Q: Which surface of this glutamate racemase, from the Patescibacteria group, does the nanobody cover?
The target sequence, possibly one domain of the protein, is: MVKEILKNISNRQIIYFGDTARLPYGTKGVDFVKKYSEKITQWLLDRGVKIIIIACHTSSALSGDYLKKQFQNVPIFDMITPTAEKISAFGFGRIGIIGTPGTIKSKAWENHLLKLNPRLEIYSLACPLLVPLVEQGWVDKKATKEIVKEYLSCFKDKKIEGLVLACTHYPMLEKVIKKVVGKKVKIINPAEILAKEVGKFLKENLEADYLPSSAKVTDGFQGNGYQIFFSDEPYNFKKISRMCFNKKIKPTILDPF
The starting nanobody is: EVQLAESGGGLVEPGGSLRLSCAASGRTFGIKFMGWGRQAPGKQRELVATILSSGIILYVDSVKGRFTISRDNAKNTVYLQMNSLKPEDTAVYYCNAFSQRDIANAEESWGQGTQVTVSS

Here is the predicted structure of the unmutated complex.
Amino acid sequence: MVKEILKNISNRQIIYFGDTARLPYGTKGVDFVKKYSEKITQWLLDRGVKIIIIACHTSSALSGDYLKKQFQNVPIFDMITPTAEKISAFGFGRIGIIGTPGTIKSKAWENHLLKLNPRLEIYSLACPLLVPLVEQGWVDKKATKEIVKEYLSCFKDKKIEGLVLACTHYPMLEKVIKKVVGKKVKIINPAEILAKEVGKFLKENLEADYLPSSAKVTDGFQGNGYQIFFSDEPYNFKKISRMCFNKKIKPTILDPF
Amino acid sequence: EVQLAESGGGLVEPGGSLRLSCAASGRTFGIKFMGWGRQAPGKQRELVATILSSGIILYVDSVKGRFTISRDNAKNTVYLQMNSLKPEDTAVYYCNAFSQRDIANAEESWGQGTQVTVSS
């Protein structure tokens, strides 16, 4: 996710906060996710950020609309809304959605999509094994291809026109997924769509971002335009640093809540 | 509607062995995967091993070569043979099953868990 954003906003300051002390959000109640998402949003605003990007499917699903109502004076981008608008613009009649059990159970994708097109036929499926497979680096293994076939065979007789990859790990399996669902199915990656929409917004509002909107707080600043915070020691920071930022970064451990 | 019952946990010394079993009952017709996860105190639940209805088997790297998953299709039962146990294997082990009759009725079920403790 962050890698795609960095490609599109090379001259901007970025503050990242990971609420590792309260993970996983996917098992928490709606009120809990809203509460801490609001606290994180306010904490970022207190540091002078000009826009908010919710880079988590669970937080987007449970708190995205709530945060937009609570913080009307700041642009807030989530993982779902830009993609739902693109799907509506494509004029699809039938789509598939694959994601984690928490994302699928929330119905957040269905709710956003049906608001824009009440006649849309939506077929959702939780694919819990796909995250572990990606995290093991097993995207090209025979076992992975068979697991993807087992999951996605149910879409073949639904004549879906697009398939939403509603998990940040799933794009790494795109080649296998496309082979299983067929070349005529458009594979939809919410992270790419969100990154492009943020990049477009920043270009069109260059004056709004002219001043370094992240206050130049030297404490925790890495010298490459990033400030990285975690509320608790991350389990595997070296891996997280490479996956999220494609760079070696020293985070600040701070639980402000 | 798949109900899962685990058994076989216990206390064992490092280097020892345990065999877990998990019987599935209820609506077992659509089971696509069965397997094992584990959760150590203060940690997230993690995948251990999975066996697909096709016979394909997956192990996480930390248990590969030490654990063996197997299945008795007639009994809808999966087993986890755990050899060369280490203190790091101490956790509650949960059986899971993924079933799908159609896309609207996909369900992941978990059992109640069985404690495995490896201590000297």

A: It covers a largely helical patch, with hydrophobic target residues such as L129, I147, Y151 and C154 beside the acidic E146 and E150. The binder's CDR1 meets the middle, CDR2 lies toward target W138 and A143, and CDR3 reaches a strand at target Y123 to L125. Numbering is sequential along each chain and follows no antibody scheme. All structures and binding effects here are computed, and none is measured.

Q: What do T50Q and L52F do in the binder's CDR2?

A: Predicted binding is unchanged. Q50 rests against target L129, which the threonine only grazes, and F52 keeps the leucine's contact with target I147 while adding E150. Binder I56 loses target A143, however, and the starting sequence remains the best design so far.

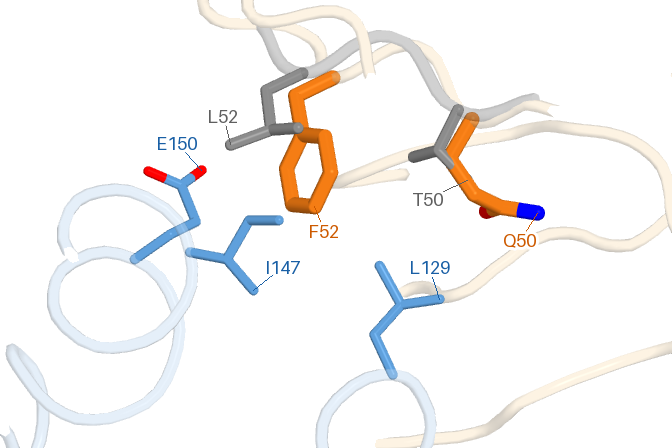
L52F and T50Q are shown with target L129, I147 and E150, with old side chains gray, new ones orange and target residues blue. Only one of the repeated predictions is pictured each time, with dashes for its possible hydrogen bonds; a bond that most other predictions lack is treated as absent in the text.

Q: What about S53K in CDR2 with I103Y in CDR3?

A: The variant comes out level in the prediction and is not kept. S53 lies at the edge of target E150, but lysine finds no stable partner despite its opposite charge. Y103 retains target Y123, C154 and F155, and trades S124 and L125 for K158. Binder T50 and F98 also pick up target L129 and A126, respectively, without a net benefit.

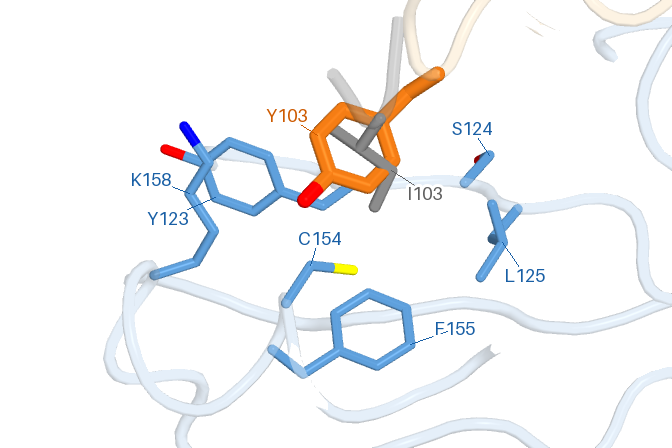
I103Y is shown with target Y123, S124, L125, C154, F155 and K158.

Q: How does L52Y fare with E108D in CDR3?

A: This variant is expected to be a much weaker binder. In the starting design, L52 sits against target I147 and E108 against target P128, but the variant cannot be placed reliably. Phenylalanine is tolerated at 52, so tyrosine's extra hydroxyl may fit poorly, or aspartate may be too short to cover P128. The pair does not separate these possibilities.

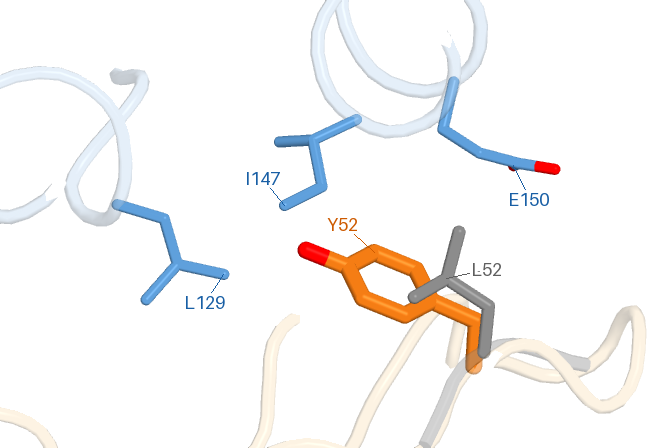
L52Y is shown with target L129, I147 and E150.

Q: And L58F in CDR2 with F98T in CDR3?

A: Predicted binding is reduced. F58 keeps the leucine's contacts with target L133 and W138 and adds I147, while binder I103 gains target K158. At 98, phenylalanine lies against target Y151, whereas threonine touches P128 instead. Losing the contact between two aromatic rings is a plausible cost, though both substitutions could contribute.

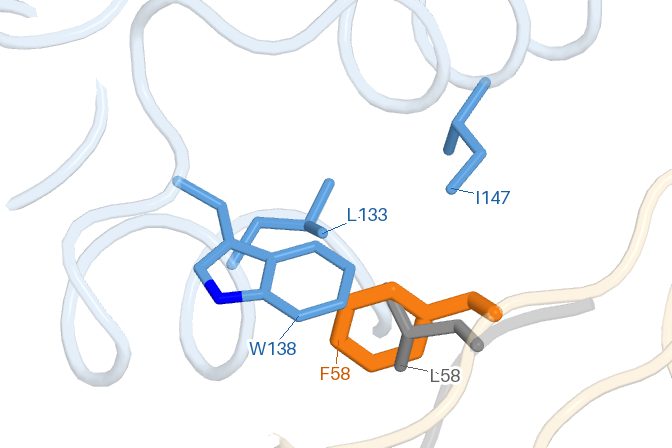
L58F is shown with target L133, W138 and I147.

Q: What happens with I56V alone, in CDR2?

A: It is expected neither to help nor to hurt. Valine touches target A143 and E146 just as isoleucine does, so the extra carbon appears dispensable. The starting design stays in place.

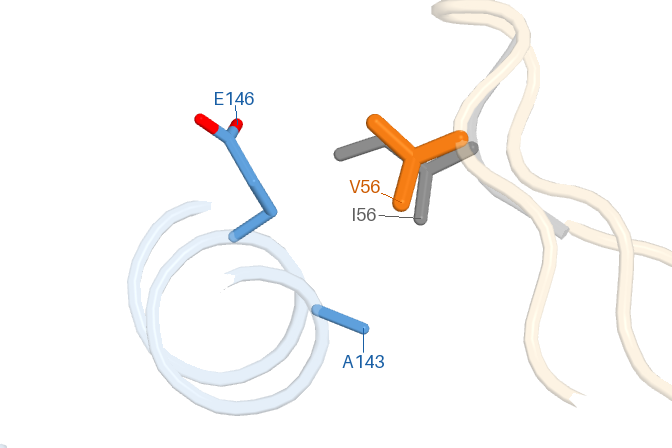
I56V is shown with target A143 and E146.

Q: What follows from F33L in CDR1 with F98L?

A: The pair comes out behind in the prediction. F33 normally nestles among target L129, I147, E150 and Y151, with F98 also against Y151. With two leucines, the position of the binder is uncertain, so no new contacts can be described. Leucine is still hydrophobic, which suggests that the size or flat shape of at least one ring matters.

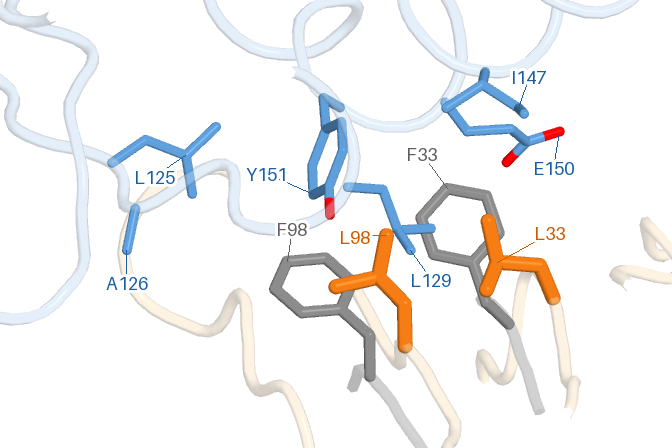
F33L and F98L are shown with target L125, A126, L129, I147, E150 and Y151.

Q: And F33H with F98I at the same positions?

A: This variant is inferior by the score. H33 keeps target Y151 but gives up L129, I147 and E150, and I98 touches P128 in place of Y151. Binder S54 gains a hydrogen bond to target E150, but binder I56, I103 and E108 lose target A143, F155 and P128, respectively. The smaller, more polar histidine and the branched isoleucine probably fill this hydrophobic center less well.

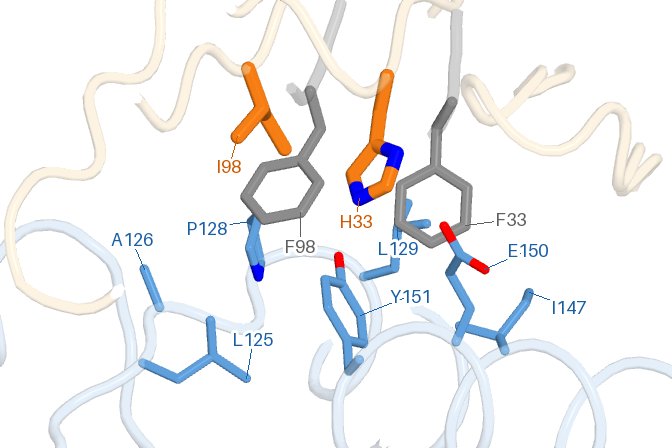
F33H and F98I are shown with target L125, A126, P128, L129, I147, E150 and Y151.

Q: How do L52M and I56N compare with the best design so far?

A: They tie with it in the prediction and are not carried forward. M52 adds target E146 to the existing I147 contact. N56 stays against target A143 and replaces packing on E146 with a hydrogen bond. Possibly offsetting this, binder L47 loses target P132, and binder K64 approaches the similarly charged target K141.

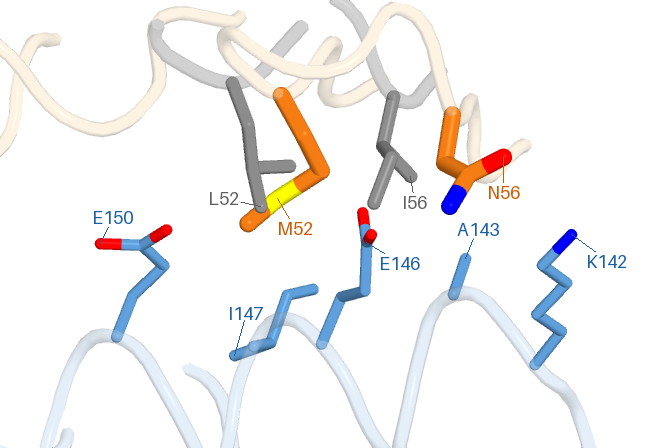
L52M and I56N are shown with target K142, A143, E146, I147 and E150.

Q: What if I56N is paired with F98I?

A: The combination is expected to hurt badly. No dependable arrangement emerges, so the contacts of I56 with target A143 and E146, and of F98 with target Y151, have no clear replacements. N56 is tolerated alongside M52, while each variant lacking F98 falls behind, making F98I the likelier cause.

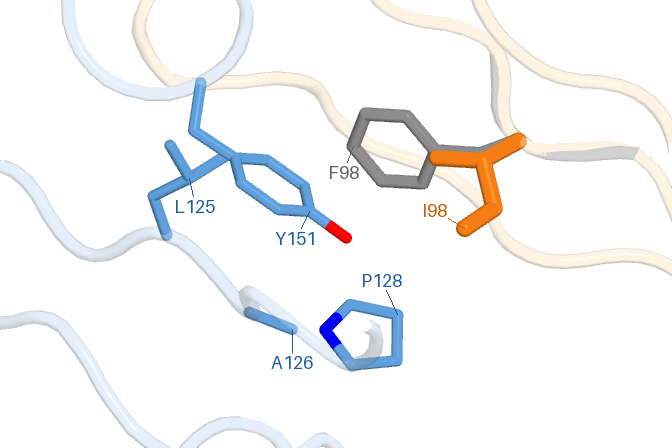
F98I is shown with target L125, A126, P128 and Y151, with the variant laid onto the earlier design's pose.

Q: What does L58F do by itself?

A: Predicted binding stays about the same, and leucine is retained. Both side chains lie against target L133 and W138, so this site seems to accept either hydrophobic shape. That also points to F98T as the main liability when those two substitutions are combined.

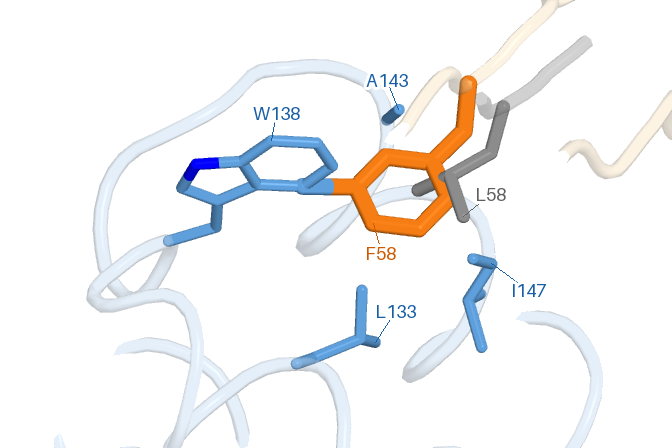
L58F is shown with target L133, W138, A143 and I147.

Q: What about I56V together with Q100A in CDR3?

A: This variant is expected to be a stronger binder and becomes the best design so far. V56 keeps target A143 but not E146, and A100 only brushes target C154, against which glutamine packs. Binder L47 and L58 lose target P132 and L133, respectively, and binder K64 nears target K141. These contacts do not explain the gain. Since I56V alone is neutral, Q100A probably contributes, by itself or in combination.

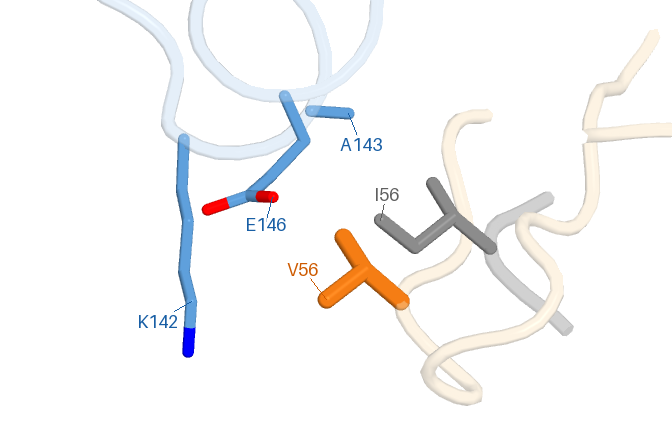
I56V is shown with target K142, A143 and E146.

Q: On that design, what do K32R in CDR1 and Y59H in CDR2 do?

A: Predicted binding is improved, and both are carried forward. K32 simply packs against target E150, while arginine adds a salt bridge to it and a hydrogen bond to target S153. Its broad, charged tip can serve both partners, making it the likely contributor, although it is not isolated. Position 59 only skims target W138 with either residue, and binder K64 no longer sits close to target K141.

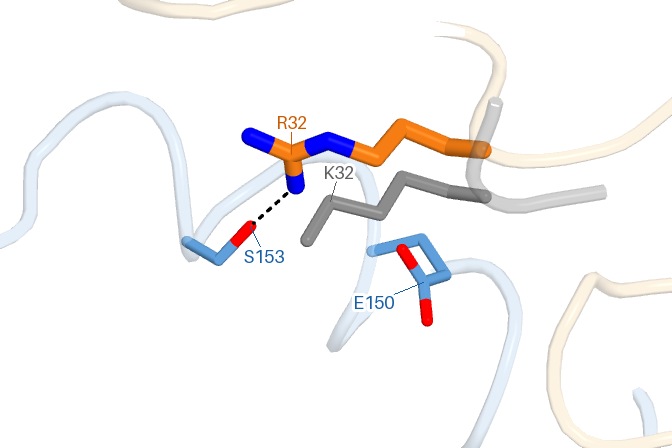
K32R is shown with target E150 and S153.

Q: What is the effect of adding E108F?

A: It comes out ahead in the prediction and joins the best design so far. Glutamate touches target P128, whereas phenylalanine covers both P128 and L129. A nonpolar ring probably suits these hydrophobic residues better than a charged carboxylate does. The gain comes even though binder I103 loses target S124, and this time a single substitution accounts for it.

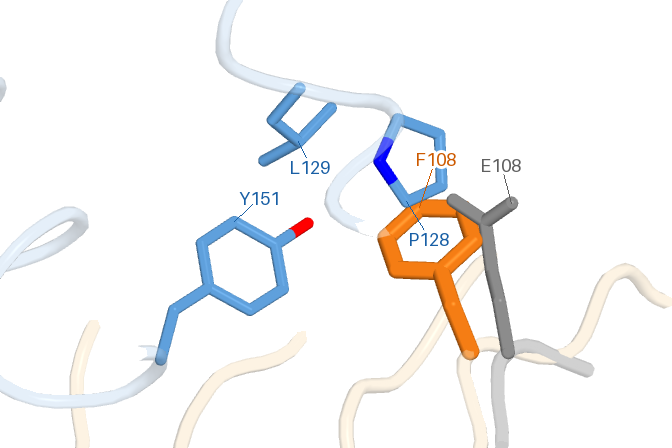
E108F is shown with target P128, L129 and Y151.

Q: And the reversion H59Y together with I103V?

A: Predicted binding is essentially unchanged, so neither is kept. Y59 grazes target W138 as histidine does. V103 preserves the contacts with target Y123, C154, F155 and K158 and adds a backbone-to-backbone hydrogen bond with C154, to no evident advantage. The result fits the idea that position 59 matters little.

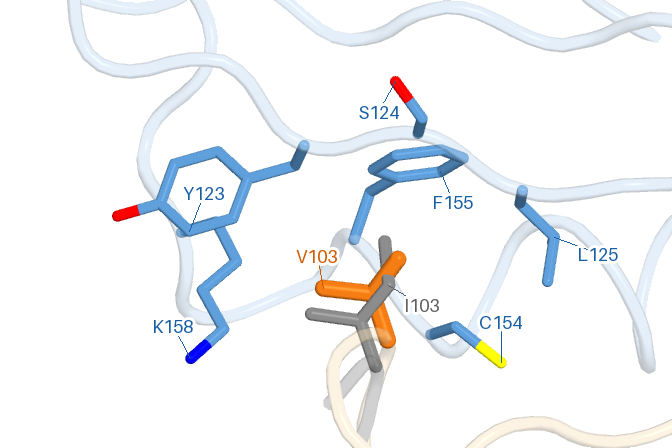
I103V is shown with target Y123, S124, L125, C154, F155 and K158.

Q: Which design is best overall?

A: The one carrying K32R, I56V, Y59H, Q100A and E108F. It is expected to be a much stronger binder than the starting design, although its predicted interface is only moderately confident.
Its sequence is: EVQLAESGGGLVEPGGSLRLSCAASGRTFGIRFMGWGRQAPGKQRELVATILSSGVILHVDSVKGRFTISRDNAKNTVYLQMNSLKPEDTAVYYCNAFSARDIANAEFSWGQGTQVTVSS

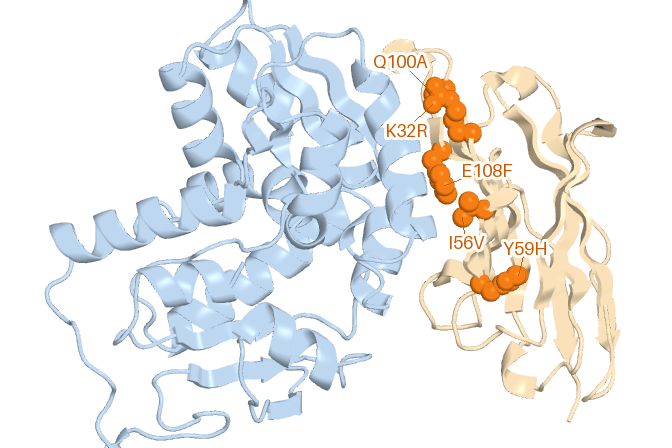
The final complex shows the target in pale blue, the binder in pale orange and the side chains that differ from the start as orange spheres.

Q: What does this target want from a binder?

A: The predictions favor an aromatic core, with binder F33 against target L129, I147, E150 and Y151, binder F98 against target L125, Y151 and C154, and binder F108 over target P128 and L129. At the rim, they favor arginine at binder position 32, facing target E150 and S153, and probably a small residue at 100.

Other binder positions appear more forgiving. Position 52 accepts leucine, phenylalanine or methionine beside target I147, and 56 accepts isoleucine, valine or, in one pairing, asparagine beside target A143. Leucine or phenylalanine suits 58 near target W138, while isoleucine, valine or tyrosine can fill 103 near target Y123, C154 and F155.

The predictions argue against combining L52Y with E108D and against replacing F98 with smaller residues, with or without F33, though those replacements all come in pairs. Extra contacts at the forgiving positions do not by themselves improve predicted binding.